# A nanobody against Caulobacter toxin ParE1

Target sequence: MKPYRLSRRAKADLDDIWTYSEQRWGVEQAADYARELQATIEMIAEHPGMGQPDENLRAGYRRCASGSHVVFYRVGVRVEIIRVLHQSMNARAHLG

Starting nanobody sequence: DVQLVESGGGLVQPGGSLRLSCAASESISSSIIMAWYRQGPGEQRELVAVIFIGGITGYADSVKGRFTISRDNAKNMVYLLMSNLRPEDTAVYYCNRYNRDPWGQGTQVTVSS

Structure prediction before any mutation:
């Protein structure tokens, strides 16, 4: 497994996703969804070029969908996961 | 591959307590979810508890209020504090990165009077 880093904001995003999902669907379905997010992030780390470039948002940013969310990341010496935002969210407003 | 080694199981009387430990061979600081499962004789492995990377926890209904999962990323450890144990809690307990190979050998918990 190639290493990657989760930003503080991405960790908080994941906590928010868990809180919403657990309340709505229960522990097992929320955990299944979280496992899919983890798998997507690991695939990004192994194959960082598979996501779509997102130069209009920020230079060097890429995005990859996972379920109802979008994983935003950049590639340096290692992959950094910047945010995990719901597909309905305005990415510019949340990336600043 | 992350190797997970469970320990802390044993024989305990009903109403007793045990603390299970899970040592990971590599850093778990980027693992979004860690979980404890259990498998009774002739049963399927079932989810007991989960803990998220930010520390939020979830529990199966059968153990809510009695079990507490925690993680110590600095020590690469996951714990399960079990209280008010019942005979139906008898099982092999497994730590895992949520239903992912490889699985450890588990640790046996036996609750018997």
């Amino acid at each position: 497994m190639k290493p990657y880093r989760l930003s503080r904001r991405a960790k908080a995003d994941l906590d928010d996703i868990w809180t919403y999902s657990e309340q709505r669907w229960g522990v097992e379905q929320a955990a299944d969804y979280a496992r899919e997010l983890q798998a997507t992030i690991e695939m990004i780390a192994e194959h960082p070029g598979m996501g779509q470039p997102d130069e209009n948002l920020r230079a060097g940013y890429r995005r990859c969908a996972s379920g109802s969310h979008v994983v935003f990341y950049r590639v340096g010496v290692r992959v950094e996961i910047i945010r995990v935002l719901h597909q309905s969210m305005n990415a510019r407003a949340h990336l600043g | 591959d992350v190797q997970l080694v469970e320990s802390g199981g044993g024989l305990v009387q009903p109403g007793g307590s045990l603390r299970l430990s899970c040592a990971a061979s590599e850093s778990i600081s980027s693992s979004i979810i860690m979980a404890w499962y259990r498998q009774g004789p002739g049963e399927q492995r079932e989810l007991v508890a989960v803990i998220f990377i930010g520390g939020i926890t979830g529990y199966a209904d059968s153990v809510k209020g009695r079990f507490t999962i925690s993680r110590d990323n600095a020590k690469n450890m996951v714990y399960l504090l079990m209280s008010n144990l019942r005979p139906e809690d008898t099982a092999v307990y497994y730590c895992n990165r949520y239903n992912r190979d490889p699985w450890g050998q588990g640790t046996q918990v036996t609750v018997s009077s």

The site on ParE1 is mostly helical. One stretch supplies Lys11, Leu14, Asp15 and Trp18, another runs from Val27 to Glu42, and a loop adds Tyr4 and Leu6. Residues are numbered sequentially along each chain, not by an antibody scheme.

All structures and binding effects here are computed predictions, not measurements. Each mutant is compared with the parent sequence, meaning the best design up to that point.

## The three CDRs on the helical face

Q: Is the mutant with Ile32 to Val in CDR1 and Phe52 to Tyr in CDR2 predicted to bind more strongly?

A: No, it appears comparable, and the parent sequence stays. The shorter Val32 keeps the packing and backbone hydrogen bond with the target's Gln38 but no longer reaches its Leu14. Tyr52 lies against the target's Trp18 and Ala34, just as phenylalanine does.

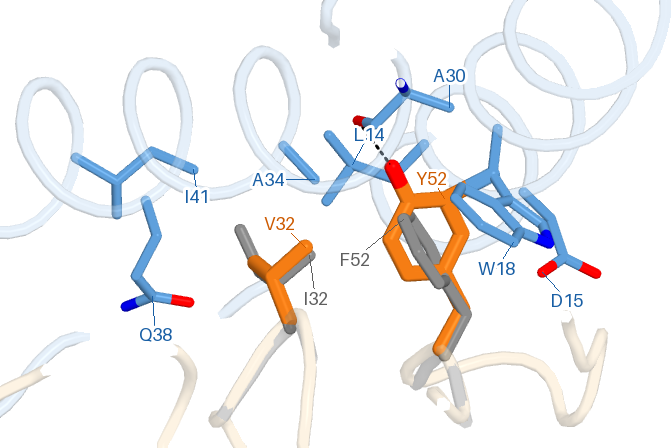
Ile32 to Val and Phe52 to Tyr near the target's Leu14, Trp18, Ala34 and Gln38, with old side chains gray, new ones orange and target residues blue. The close-ups each come from a single predicted structure, whose polar contacts are dashed; only those that persist from model to model count as bonds in the text.

Q: Does Arg100 to Gln, in CDR3, cost predicted affinity?

A: No, predicted affinity is preserved, though without a gain the substitution is not kept. Arginine forms a salt bridge with the target's Glu42, while neutral glutamine only grazes Arg35, Gln38 and Glu42. The bridge seems to contribute little.

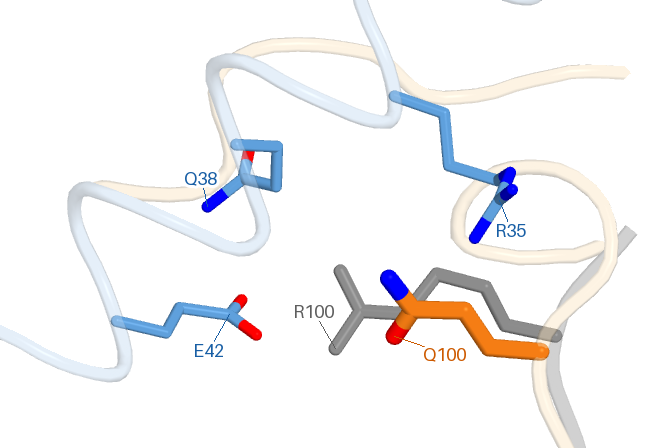
Arg100 to Gln beside the target's Arg35, Gln38 and Glu42.

Q: Is the mutant with Ile32 to His and Phe52 to Tyr modelled to bind worse than the parent sequence?

A: Yes, it is predicted to be worse and is dropped. No reliable pose emerges, so its contacts are unknown. Tyr52 is tolerated alongside Val32, which casts suspicion on the polar histidine ring replacing isoleucine against the target's Leu14 and Gln38.

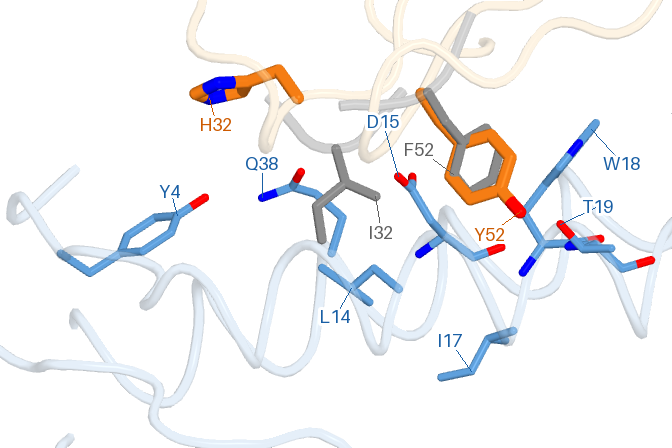
Ile32 to His and Phe52 to Tyr, laid onto the parent's pose, near the target's Leu14, Trp18 and Gln38.

Q: Is Ile32 to Arg, together with Gly54 to Phe in CDR2, expected to strengthen binding?

A: No, predicted binding is weaker, and both are discarded. The model cannot place this mutant with confidence. Arginine could bring a charge against the target's Leu14, and phenylalanine adds bulk where the glycine backbone hydrogen-bonds to its Asp15. Either or both could be responsible.

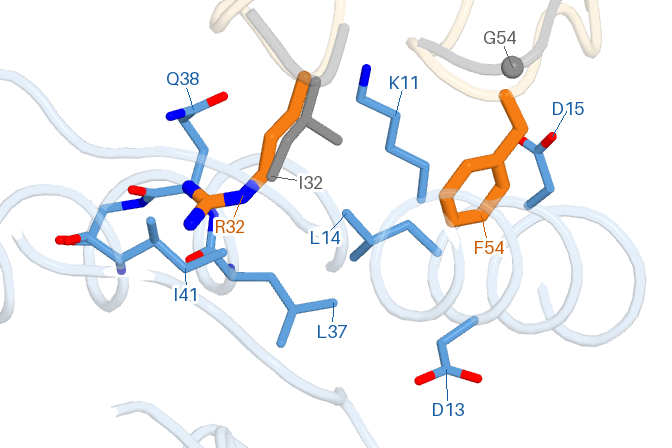
Ile32 to Arg and Gly54 to Phe, laid onto the parent's pose, near the target's Leu14, Asp15 and Gln38.

Q: Does the Arg100 to Ile mutant lose affinity in the model?

A: No, modelled affinity holds level, and the parent sequence stays. Isoleucine gives up the salt bridge to the target's Glu42 and finds no lasting contact of its own. The binder's Ile53 also slips off the target's Lys11. Again the bridge looks dispensable.

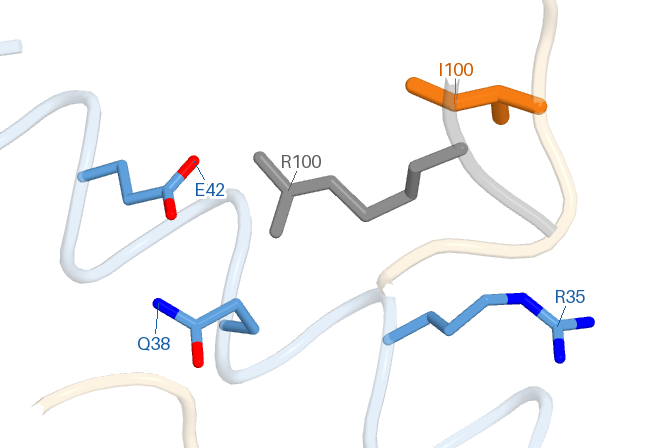
Arg100 to Ile near the target's Arg35, Gln38 and Glu42.

Q: Is Ile32 to Thr predicted to be worse at binding than the parent sequence?

A: Yes, it is computed to be worse, so isoleucine remains. The pose is too uncertain to read contacts from. Threonine resembles the tolerated valine in shape but has a hydroxyl in place of a methyl, suggesting that the patch by the target's Leu14 prefers a nonpolar partner.

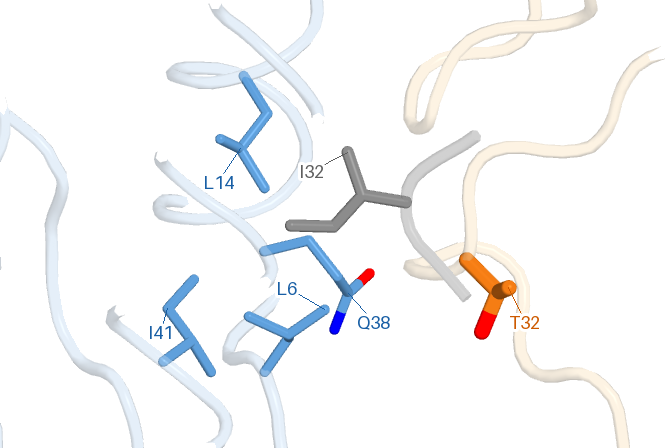
Ile32 to Thr, laid onto the parent's pose, among the target's Leu6, Leu14, Gln38 and Ile41.

Q: Do Gly58 to Asp in CDR2 and Arg100 to Trp give stronger predicted binding?

A: No, predicted binding is comparable, and neither is kept. Gly58 only brushes the target's Trp18 and Val27, whereas aspartate packs against Val27 and the like-charged Glu22. Trp100 trades the salt bridge for packing against the target's Arg35. The binder's Ile32 and Ile53 gain contacts with the target's Leu37 and Leu14 respectively, while framework Leu47 leaves the target's Glu28. Gains and losses may cancel.

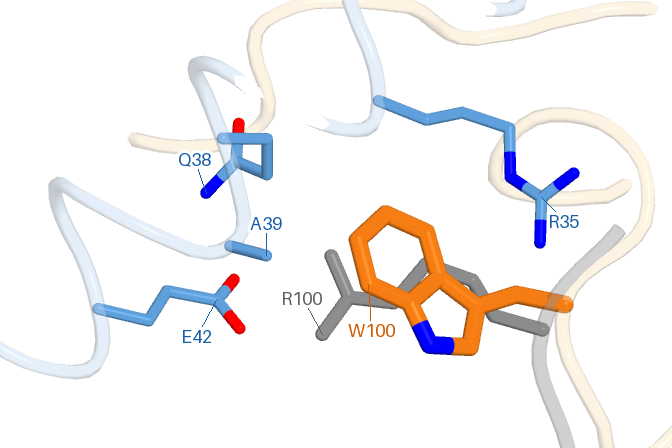
Arg100 to Trp beside the target's Arg35, Gln38 and Glu42.

## The Tyr4 loop and the neighbouring helix

Q: Does Ser30 to Asn, in CDR1, reduce predicted affinity?

A: No, predicted affinity rises, and Asn30 enters the parent sequence. Serine already packs against the target's Tyr4 and hydrogen-bonds to it through the binder's backbone. Asparagine keeps this and adds a side-chain hydrogen bond to the Tyr4 backbone. Its longer amide probably reaches a partner that serine cannot.

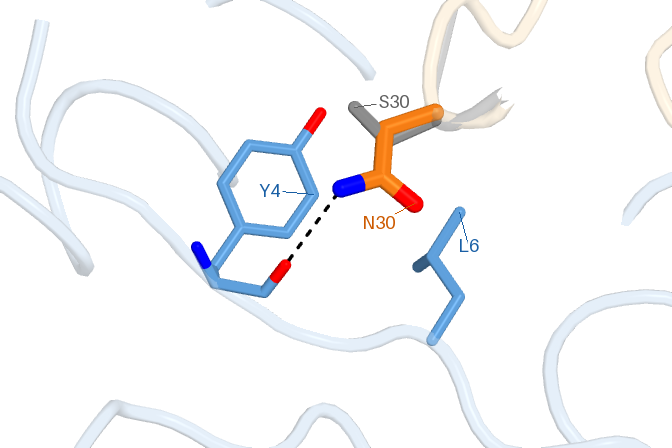
Ser30 to Asn beside the target's Tyr4 and Leu6.

Q: With Asn30 in place, is Ile32 to His alone expected to bind worse than the parent sequence?

A: Yes, the prediction is worse, and the mutant is set aside. Once more there is no trustworthy pose, and this time histidine is the only change. It seems a poor substitute for an aliphatic side chain against the target's Leu14 and Gln38.

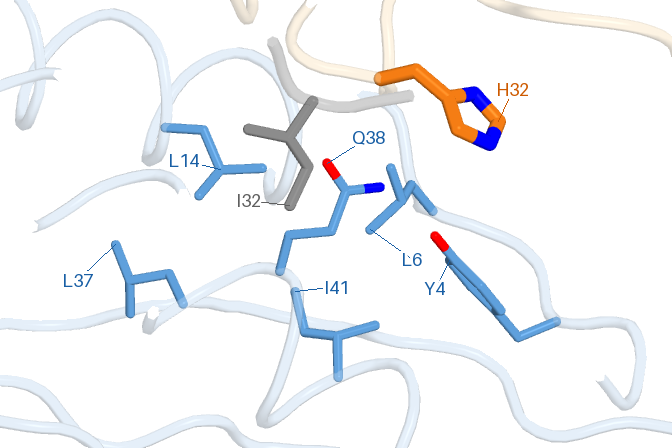
Ile32 to His, laid onto the parent's pose, near the target's Leu14, Leu37, Gln38 and Ile41.

Q: Is the Ile56 to Gly mutant, in CDR2, predicted to bind more strongly?

A: Yes, it appears to bind far more strongly and becomes the parent sequence. Isoleucine packs against the target's Asp15 and Trp18, while glycine hardly touches Trp18. Lost packing does not explain such a gain. Removing a greasy group from beside the charged aspartate may help, as may glycine's freer backbone.

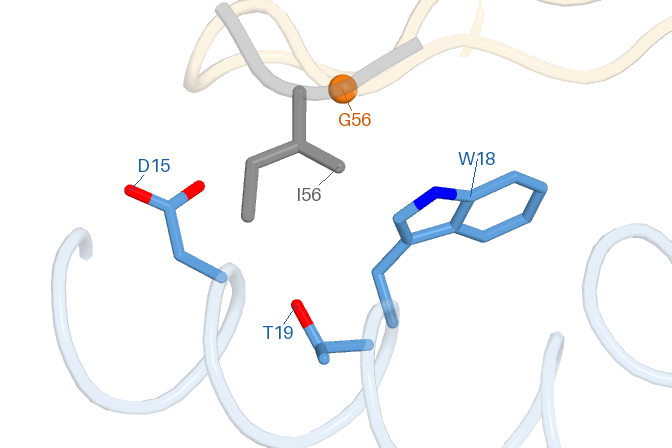
Ile56 to Gly near the target's Asp15, Trp18 and Thr19.

## Around Trp18 and Gln38

Q: Does the mutant with Val50 to Leu in CDR2 and Arg100 to Asn lose modelled affinity?

A: Yes, modelled affinity drops, and neither is carried forward. Leu50 meets the target's Trp18 and Val27, as valine does. Asn100 loses arginine's hold on the target's Arg35 and Glu42. Earlier replacements of Arg100 are tolerated, so the larger leucine may fit poorly, but the pair cannot be separated.

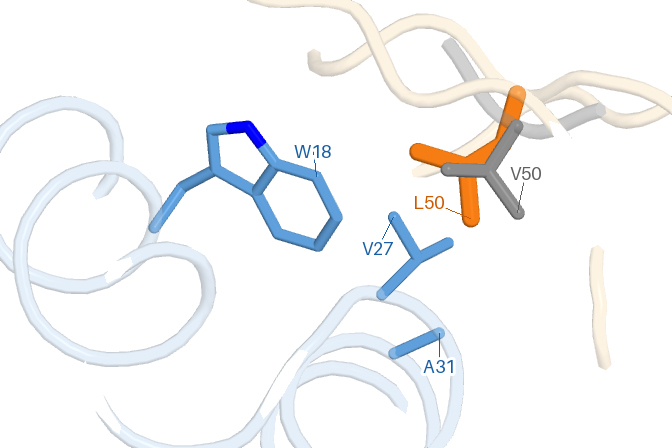
Val50 to Leu beside the target's Trp18, Val27 and Ala31.

Q: Is the mutant with Ser31 to Asp in CDR1 and Phe52 to Met predicted to bind worse than the parent sequence?

A: No, it is predicted to bind better, and both substitutions join the parent sequence. Asp31, like serine, only skims the target's Gln38. Met52 takes over phenylalanine's packing against the target's Trp18 and Ala34, and the binder's Asn30 gains a backbone hydrogen bond to Gln38. Flexible methionine may fit more snugly, or aspartate may settle CDR1, but neither is tested alone.

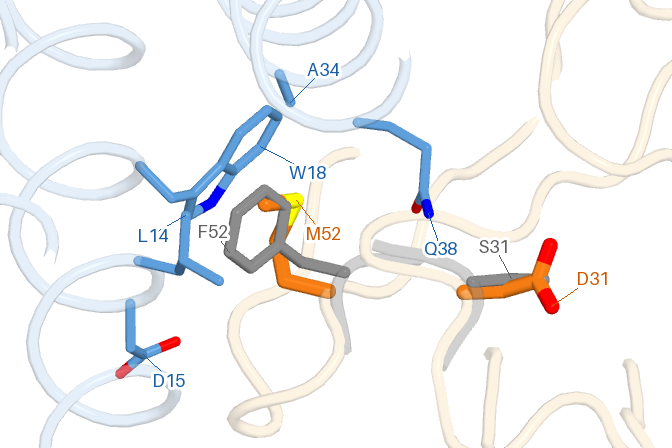
Ser31 to Asp and Phe52 to Met near the target's Trp18, Ala34 and Gln38.

Q: Are Ile32 to Pro and Gly54 to Ser together expected to strengthen binding?

A: No, predicted binding is far weaker, and both are dropped. Pro32 still packs against the target's Leu14 and Gln38, but the backbone hydrogen bond to Gln38 disappears, consistent with proline having no amide hydrogen. Ser54 presses on the target's Asp15, which glycine now hardly touches.

The binder's Ile33 gains the target's Ala34, but Asn30 loses its Tyr4 packing and Gln38 bond, and Ile53 leaves Leu14. Proline plausibly disturbs CDR1, though serine may share the blame.

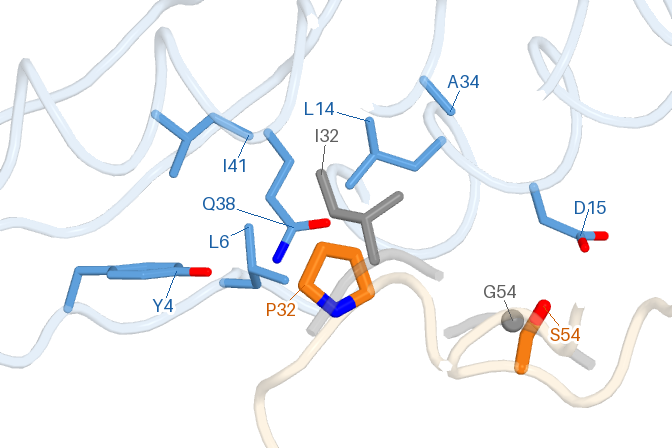
Ile32 to Pro and Gly54 to Ser near the target's Tyr4, Leu14, Asp15 and Gln38.

## The helix around Arg35

Q: Do Tyr59 to Ile in CDR2 and Tyr98 to Gln in CDR3 lower predicted affinity?

A: Yes, predicted affinity falls, and the parent sequence stands. Either residue at binder position 59 only brushes the target's Val27. Tyr98 packs against the target's Ala31, Asp32 and Arg35, and hydrogen-bonds to Glu28, Asp32 and, through its own backbone, Arg35. Gln98 instead packs against Arg35 and Gln38 and hydrogen-bonds to the latter.

Among other shifts, the binder's Asn30 loses its bond to the target's Gln38. Position 98 seems the likelier cause, though it is not isolated.

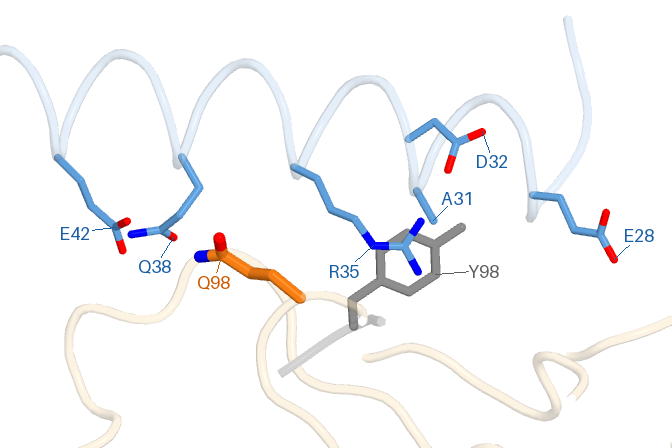
Tyr98 to Gln near the target's Ala31, Asp32, Arg35 and Gln38.

Q: Is Tyr98 to Val alone modelled to bind worse than the parent sequence?

A: No, it is predicted to be equivalent, and tyrosine stays. Valine gives up the hydrogen bonds to the target's Glu28 and Asp32 but, unlike glutamine, retains the Ala31 packing and the backbone bond to Arg35. Those may matter more than the hydroxyl. New packing by the binder's Ile33 and Leu47 could also compensate.

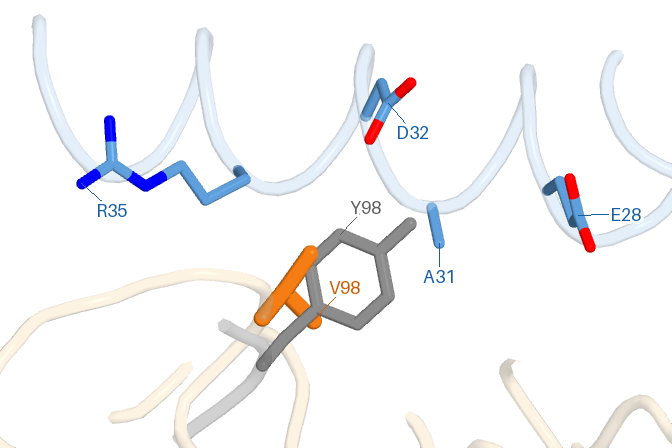
Tyr98 to Val near the target's Glu28, Ala31, Asp32 and Arg35.

## CDR2 at Lys11 and Leu14

Q: Is the Ile53 to Ser mutant predicted to bind more strongly?

A: No, it appears to bind more weakly and is not kept. Isoleucine rests on the target's Lys11 and Leu14, while small, polar serine scarcely reaches Lys11. The binder's Gly54 regains a backbone hydrogen bond to the target's Asp15, apparently too little to offset the lost packing.

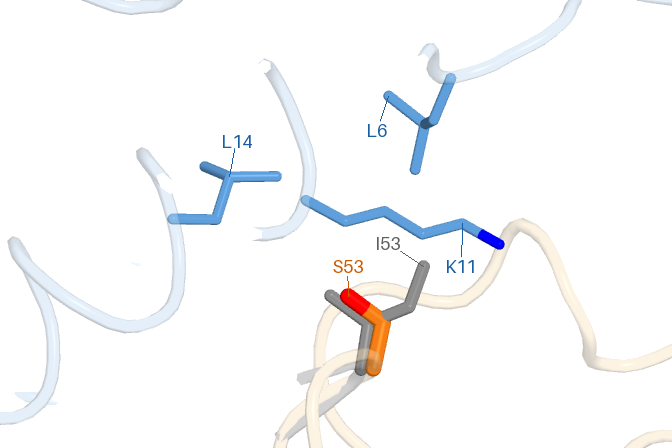
Ile53 to Ser near the target's Leu6, Lys11 and Leu14.

Q: Does Ile53 to Leu cost computed affinity?

A: No, computed affinity is preserved, and the parent sequence is unchanged. Leucine keeps the packing against the target's Lys11 but not Leu14, while the binder's Leu47 gains contact with the target's Glu28. Set beside serine, this suggests that nonpolar bulk matters more here than exact shape.

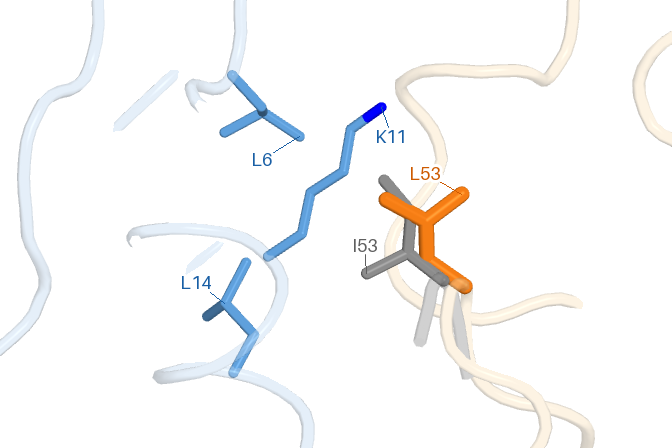
Ile53 to Leu near the target's Leu6, Lys11 and Leu14.

## The whole interface

The best design carries Ser30 to Asn, Ser31 to Asp, Phe52 to Met and Ile56 to Gly. It is predicted to bind far better than the starting nanobody, with a confidently modelled interface.

Final sequence: DVQLVESGGGLVQPGGSLRLSCAASESISNDIIMAWYRQGPGEQRELVAVIMIGGGTGYADSVKGRFTISRDNAKNMVYLLMSNLRPEDTAVYYCNRYNRDPWGQGTQVTVSS

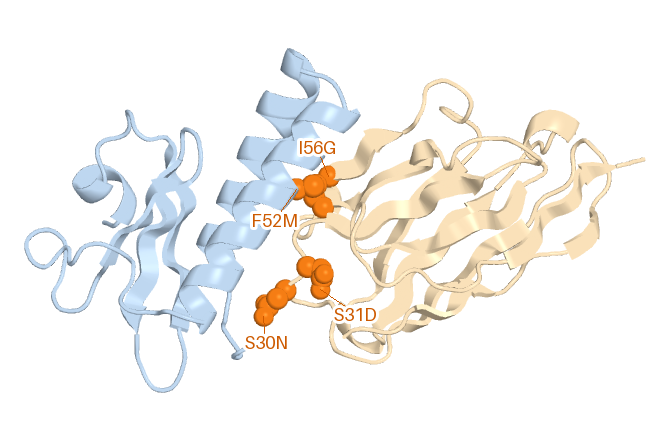
The final complex, with the target pale blue, the binder pale orange and side chains that differ from the start as orange spheres.

In CDR1, the predictions favor asparagine at position 30, bonded to the backbone of the target's Tyr4. Position 32 suits an aliphatic residue, ideally reaching the target's Leu14, with a backbone able to bond to Gln38.

In CDR2, they favor nonpolar packing: Val50 and Met52 against the target's Trp18, and isoleucine or leucine at 53 against its Lys11. Met52 is supported only together with Asp31. Glycine at 56 brings the largest predicted gain, and in the final model its backbone hydrogen-bonds to the target's Asp15.

In CDR3, tyrosine or valine serves at position 98, covering the target's Ala31 and Arg35. Position 100 is permissive despite its salt bridge.

The predictions argue against histidine or threonine at binder position 32, serine at 53 and a return to isoleucine at 56. Arginine or proline at 32, leucine at 50, side chains at 54 and glutamine at 98 also warrant caution, although each fares poorly only as part of a pair.